Side-chain replacements in a minibinder against a DUF6922 domain-containing protein

The target is a DUF6922 domain-containing protein from the Microgenomates group, and the sequence used may be one domain of it. Its binding site is mostly helical and combines nonpolar and aromatic side chains with acidic and basic ones.

Target sequence: MGLPKLLQPYLASYDLSKLDVERNKELIMMEILNRGDDRAMEWLGKTYTQAEMRQVVKQPRRGMWFERTLNYWCKILGVSIPRPVYKRALFNLNPGHSGRYVSENFK

The starting design is a 67-residue minibinder: MSEEQKELIRLLRRLYRKAKEKGKKDLAKEVKENIERILELFKNNEGNSLGISFFKDYAEEELKELN

A model of the two together, with the target as the first chain:
């Protein structure tokens, strides 16, 4: 099952034809939650459940998240995670400024 | 609240009422909790269009499943 082309900007390093909605759902959800636009969010809501979304946010991959984005999705989905896990998940472009950057689409 | 925010809350409240009517207690509880969290974010000016888009689509799909 192929992913819609509208997702390509948010999965830039991936060949969409090799991604599968079920097999790669954690990766797809993580990237879109961090970077997606309105259309990507609409697709996400049609494709995955809130329970699946909460699991991705509850177990955030190390260094893969913008702080404002992770904080927002935790609040709106009702997820609480231990502070060390939260801090470790933040994208680290500059060690002293970890998590200050936000994707353009999130604003 | 903006009109977009008001529309989302109305849609979620409709979903809540429909879920209760259909006896879907777990869904109704989840939707009520969603409404509470979303309203708190809107009060604090923390709501954004991406969250509105996600929950709008969620509510539309759930309403379709109930009917």
């Amino acid at each position: 099952m192929g992913l819609p082309k509208l997702l390509q900007p948010y999965l830039a390093s991936y060949d969409l034809s090799k991604l599968d909605v079920e097999r790669n759902k954690e990766l797809i959800m993580m990237e879109i939650l961090n970077r997606g636009d309105d259309r990507a969010m609409e697709w996400l809501g049609k494709t995955y459940t809130q329970a699946e979304m909460r699991q991705v946010v509850k177990q955030p991959r190390r260094g893969m998240w913008f702080e404002r984005t992770l904080n927002y999705w935790c609040k709106i989905l009702g997820v609480s995670i231990p502070r060390p896990v939260y801090k470790r998940a933040l994208f680290n472009l500059n060690p002293g400024h970890s998590g200050r950057y936000v994707s353009e689409n999130f604003k | 609240m903006s009109e977009e925010q008001k529309e989302l809350i109305r849609l979620l409240r409709r979903l809540y009422r429909k879920a209760k009517e259909k006896g879907k207690k777990d869904l109704a509880k989840e939707v009520k909790e969603n409404i509470e969290r979303i309203l708190e974010l809107f009060k604090n000016n923390e709501g954004n269009s991406l969250g509105i888009s996600f929950f709008k689509d969620y509510a539309e799909e759930e309403l379709k499943e109930l009917n």

The binder meets the target through its second and third helices and the loop between them. All structures, and all effects on binding, come from computation rather than measurement. Each design makes one replacement in the reference, the best design up to that point, and is compared with it. Only advantageous replacements are carried forward.

Changing Phe55 to Tyr, in the binder's third helix, is predicted to be damaging. The phenylalanine rests against target Gln50 and Ile76, whereas the tyrosine cannot be placed reliably. The added hydroxyl may lack room or a hydrogen-bonding partner beside the nonpolar isoleucine, but there is no dependable structure to confirm this.

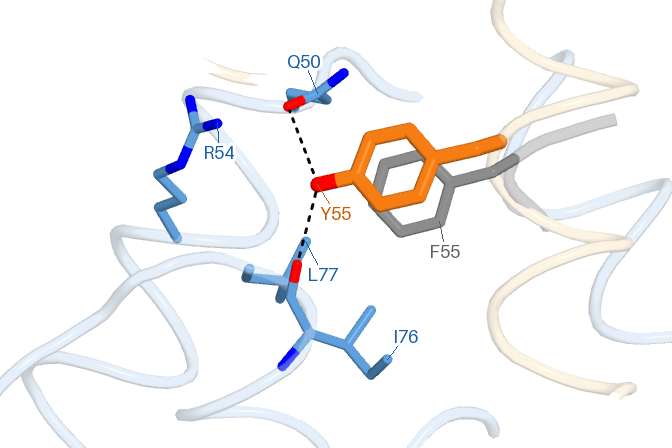
Phe55 to Tyr, with the old side chain in gray, the new one in orange, and target Gln50, Arg54, Ile76 and Leu77 in blue. Each close-up shows one of several predicted models, with close polar atoms joined by dashes; some don't hold up in repeat predictions, and the text doesn't count them.

Ser53 to His, in the same helix, is predicted to be tolerated. The serine only grazes target Asp38, Met41 and Glu42, so there may be little to lose. The position of the histidine is uncertain, and the starting design remains the reference.

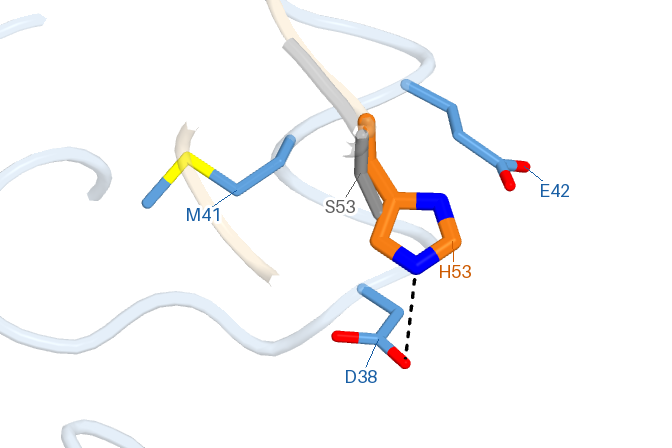
Ser53 to His, with target Asp38, Met41 and Glu42.

With Gly47 to Met, in the binder's loop, predicted affinity rises. Glycine makes no lasting contact with the target, while methionine lays its flexible, nonpolar side chain against target Ile76. Binder Asn48 also gains hydrogen bonds to target Tyr72 and the backbone of Asn105, although binder Arg37 and Ile38 lose contact with target Leu77 and Ile76, respectively. The new hydrophobic contact and a better anchored loop probably outweigh those losses. This design becomes the reference.

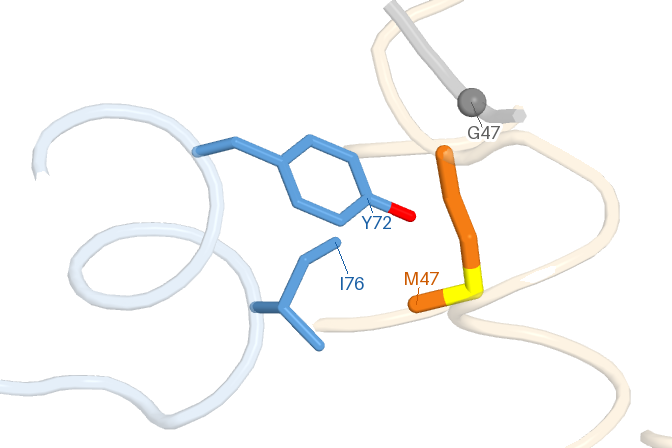
Gly47 to Met, with target Tyr72 and Ile76.

Phe54 to Tyr, in the third helix, is predicted to be strongly advantageous. In the reference, the phenylalanine sits among target Gly45, Gln50, Met53 and Leu77. Tyrosine keeps these neighbors and also reaches Leu44 and Trp73. Elsewhere, binder Glu30 and Arg37 regain contact with target Gln50 and Leu77, and binder Asp57 forms a salt bridge with target Lys46. No hydrogen bond is seen for the new hydroxyl, so the benefit may come from filling this largely nonpolar patch more completely. Tyr54 joins Met47 in the reference.

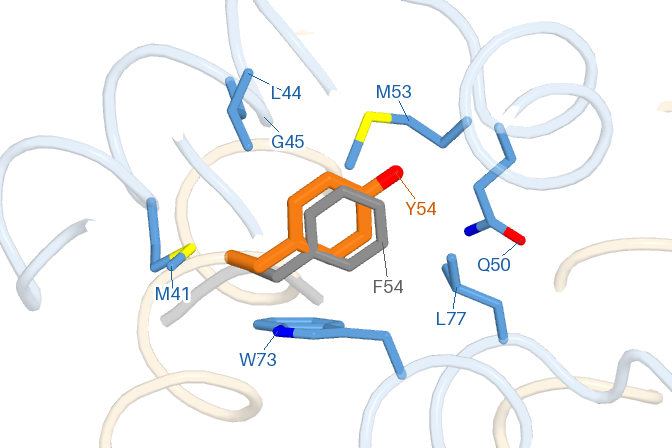
Phe54 to Tyr, among target residues including Leu44, Met53, Trp73 and Leu77.

Glu61 to Asn, farther along the third helix, leaves predicted affinity about the same. Both side chains lie against target Lys46, although binder Asp57 loses its packing and salt bridge with that lysine. A negative charge at position 61 therefore appears dispensable.

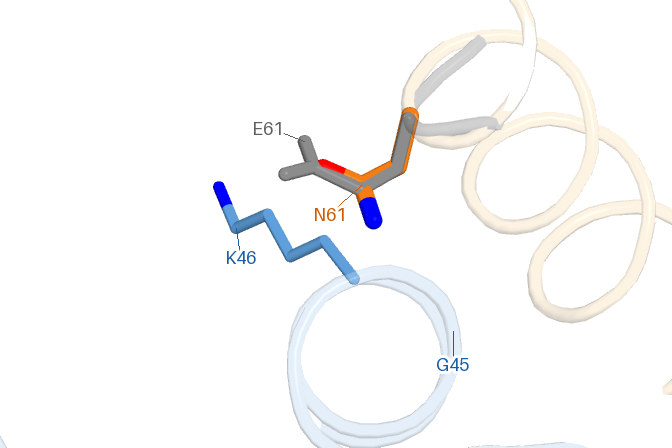
Glu61 to Asn, with target Gly45 and Lys46.

With Glu61 to Leu, predicted affinity falls sharply. Leucine still touches target Lys46, and the salt bridge from binder Asp57 is again lost. Because the asparagine design also gives up that bridge and the charge at position 61 without penalty, the contacts do not explain the fall. The reference keeps Glu61.

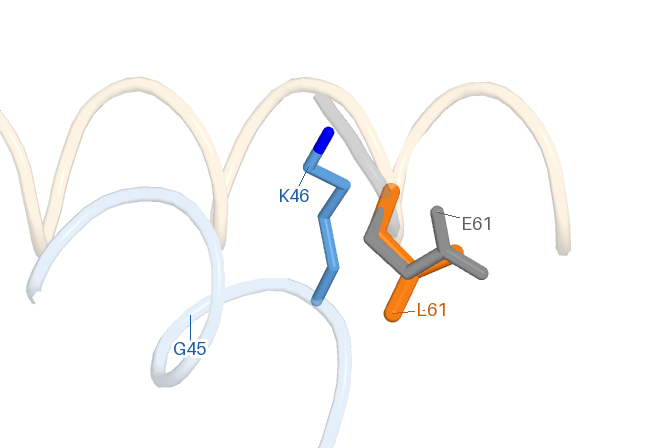
Glu61 to Leu, with target Gly45 and Lys46.

Asp57 to Gly, one helical turn earlier, is predicted to be advantageous. The aspartate pairs with target Lys46 but also lies close to the like charge of target Glu42. Glycine only brushes these residues and Gly45, and binder Glu60 takes over the salt bridge. Removing an acid pressed against Glu42 may relieve repulsion, although Glu60 now approaches that residue too, so the explanation is tentative. Gly57 is carried forward with Met47 and Tyr54.

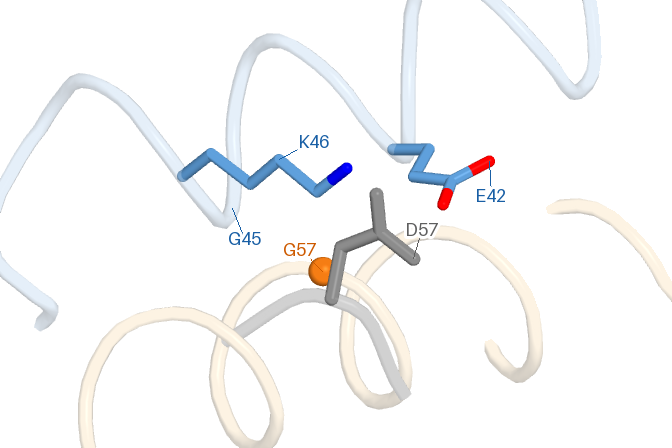
Asp57 to Gly, with target Glu42, Gly45 and Lys46.

Gly51 to Arg, early in the third helix, is predicted to be severely damaging. The glycine backbone forms a hydrogen bond with target Tyr72, and no reliable arrangement emerges for the arginine. The helix probably comes so close to the target here that a long, charged side chain cannot fit.

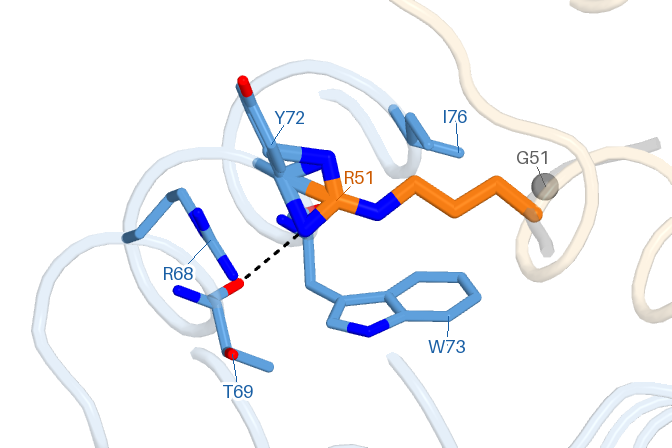
Gly51 to Arg, with target Arg68, Thr69, Tyr72, Trp73 and Ile76.

In the loop, Asn48 to Asp is predicted to be tolerated. Aspartate has nearly the same shape as asparagine and preserves the packing and both hydrogen bonds with target Tyr72, which suggests that geometry matters more here than charge. A hydrogen bond that binder Ser53 makes to target Asp38 in the current reference is lost at no evident cost.

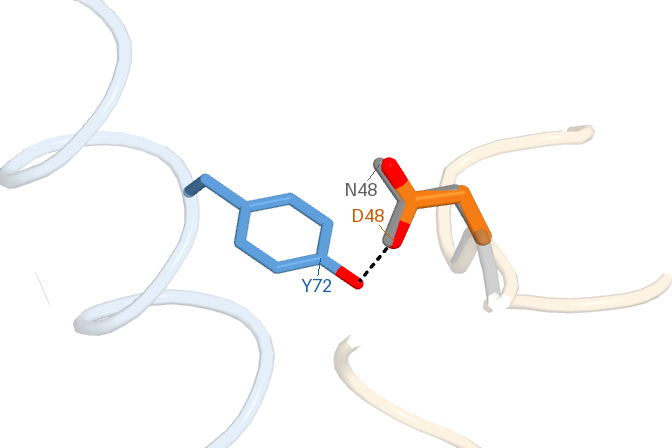
Asn48 to Asp, with target Tyr72.

Glu61 to Trp produces no clear change in predicted affinity. Tryptophan stays against target Lys46 and adds a hydrogen bond to its backbone, while binder Tyr58 loses contact with target Gly45. The gain and loss may cancel. A large, mostly nonpolar residue is thus acceptable here, which cautions against blaming the leucine result on hydrophobicity alone, although that design still had Asp57.

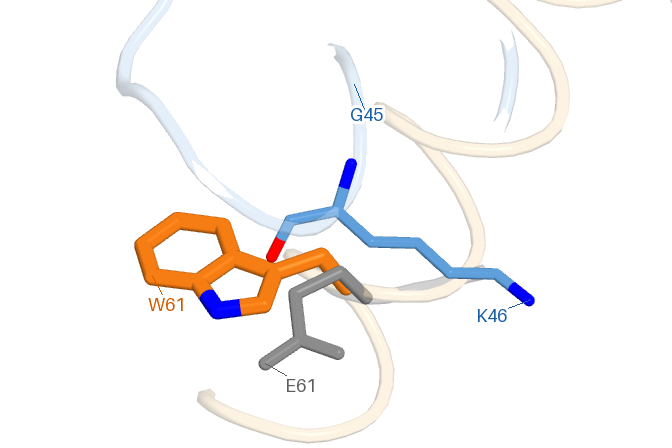
Glu61 to Trp, with target Gly45 and Lys46.

Ser53 to Gln is predicted to be tolerated. The longer side chain keeps the serine's contact with target Asp38 but not its hydrogen bond. Together with the earlier histidine design, this suggests that the position accepts polar residues of different sizes and that the bond contributes little.

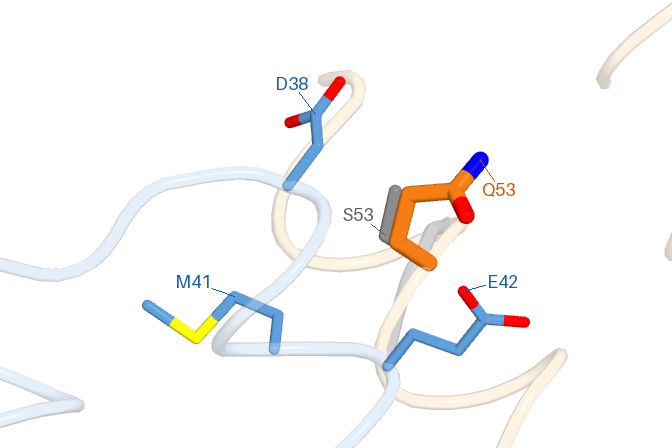
Ser53 to Gln, with target Asp38, Met41 and Glu42.

At the start of the third helix, Ser49 to Tyr leaves predicted affinity essentially unchanged. The serine's hydrogen bond to target Asp38 gives way to packing by the tyrosine, and binder Ser53 loses its bond to the same aspartate. Either the larger side chain compensates or these bonds offer little over bonding to water.

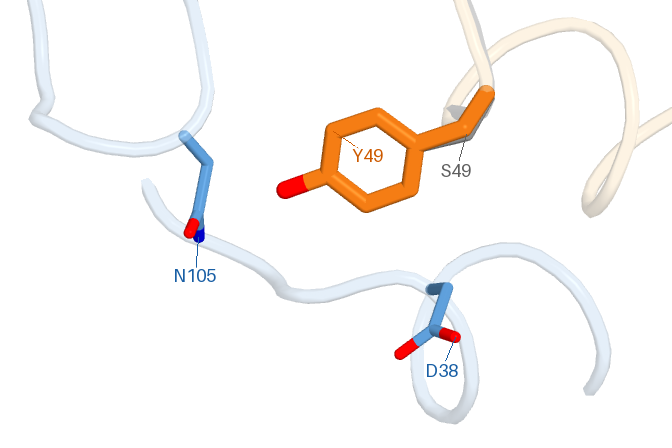
Ser49 to Tyr, with target Asp38 and Asn105.

Glu60 to Asp, later in that helix, is predicted to be tolerated. The shorter acid loses the salt bridge to target Lys46 and remains near the negative charge of target Glu42. As with Glu61 to Asn, an ion pair with this lysine appears to be optional.

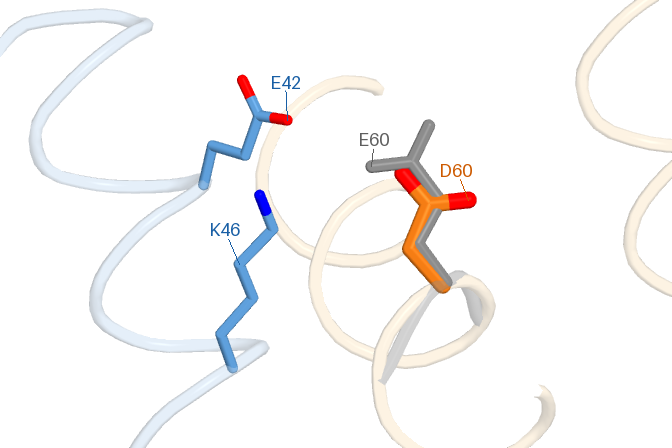
Glu60 to Asp, with target Glu42 and Lys46.

With Lys56 to Gly, in the middle of the third helix, predicted affinity holds steady. The lysine makes only marginal contact with target Glu42, despite their opposite charges, and glycine makes no persistent contact. Unlike at neighboring position 57, there seems to be no unfavorable interaction to remove.

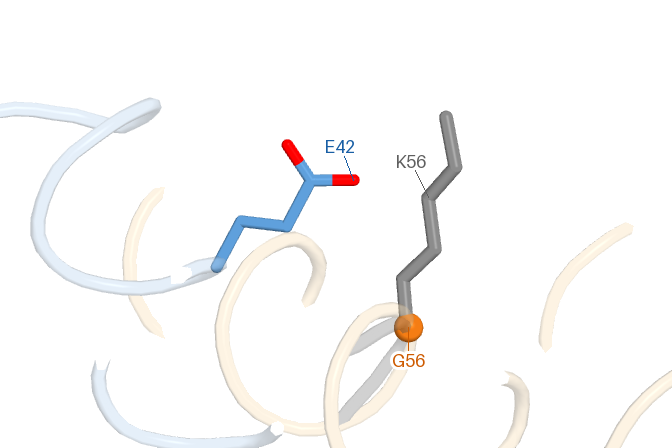
Lys56 to Gly, with target Glu42.

Leu50 to Val, near the start of the same helix, is predicted to be tolerated. Leucine lies against target Asp37, Asp38, Met41 and Trp73. The smaller, branched valine retains these contacts, adds Tyr72, Asn105 and Phe106, and bonds to Asp38 through its backbone. Binder Asn48 gains a hydrogen bond to the backbone of target Asn105, while binder Ser53 loses its bond to Asp38. The wider contacts bring no predicted benefit, perhaps because either side chain covers the nonpolar surface adequately.

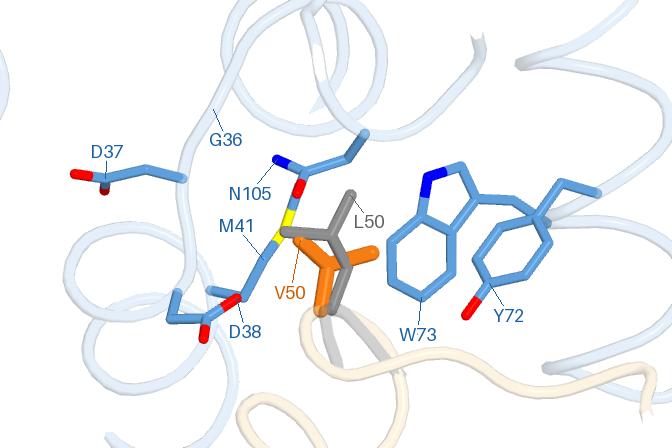
Leu50 to Val, among target residues including Asp37, Asp38, Met41, Tyr72 and Trp73.

In the second helix, Glu30 to Gln makes little difference to predicted affinity. The amide rests against target Gln50 as the similarly sized acid does, so the contact does not seem to depend on charge.

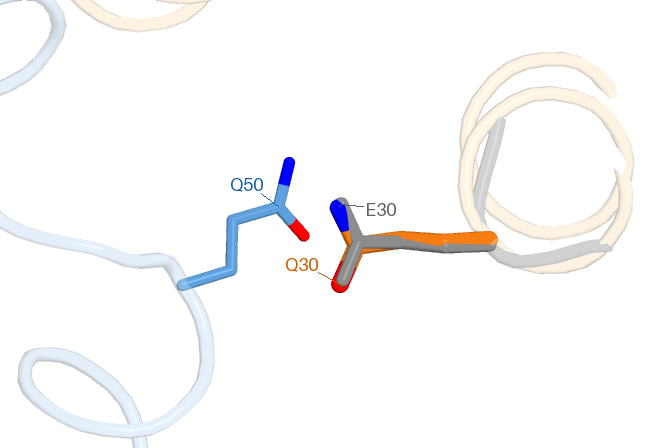
Glu30 to Gln, with target Gln50.

Glu30 to Ser is predicted to be tolerated as well. The short serine scarcely reaches target Gln50. Since both charge and length can be given up, this position probably contributes little to the interface.

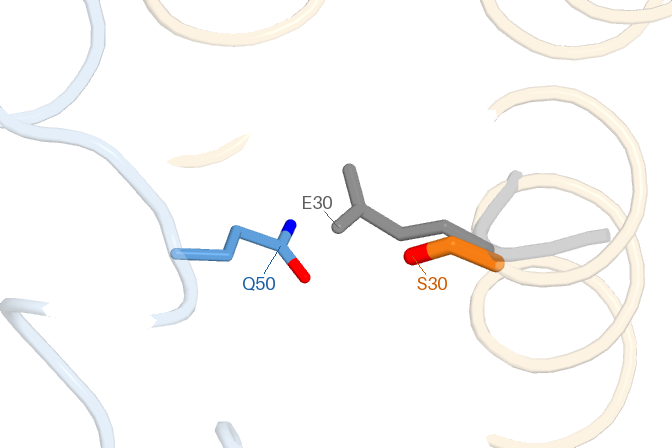
Glu30 to Ser, with target Gln50.

The best design in the series combines Gly47 to Met, Phe54 to Tyr and Asp57 to Gly. Its predicted affinity is far above that of the starting design, and its interface is modelled with confidence.

Its sequence is: MSEEQKELIRLLRRLYRKAKEKGKKDLAKEVKENIERILELFKNNEMNSLGISYFKGYAEEELKELN

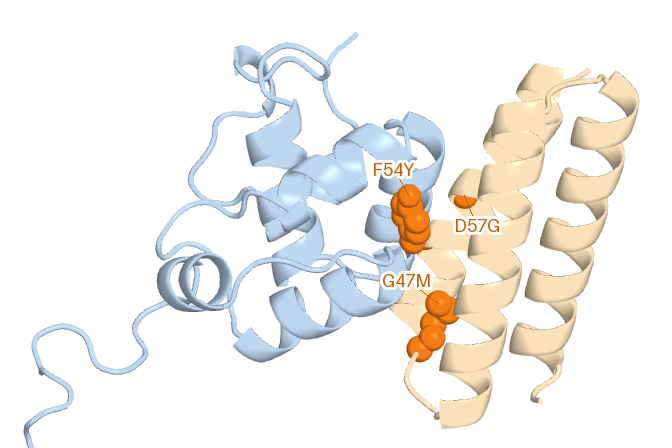
The whole final complex, with the target in pale blue, the binder in pale orange and the side chains that differ from the start as orange spheres.

The predictions favor a binder that fits closely over the target's nonpolar surface. Tyrosine at binder position 54 gives the largest gain, lying against target Leu44, Met53, Trp73 and Leu77. Methionine at 47 and phenylalanine at 55 cover target Ile76, alongside binder Arg37 and Leu41, which are not varied. Target Tyr72 is met by glycine at 51 and asparagine or aspartate at 48, while leucine or valine at 50 covers target Met41. At 57, beside target Glu42, glycine is preferred to aspartate.

The replacements to avoid, according to the predictions, are arginine at 51 (and probably other bulky residues there), tyrosine at 55 and leucine at 61, although glutamate, asparagine and tryptophan all serve at that last position. Binder positions 30, 49, 53, 56 and 60 accept the alternatives tried, which suggests that fit at the center of this site matters more than individual hydrogen bonds and salt bridges around it.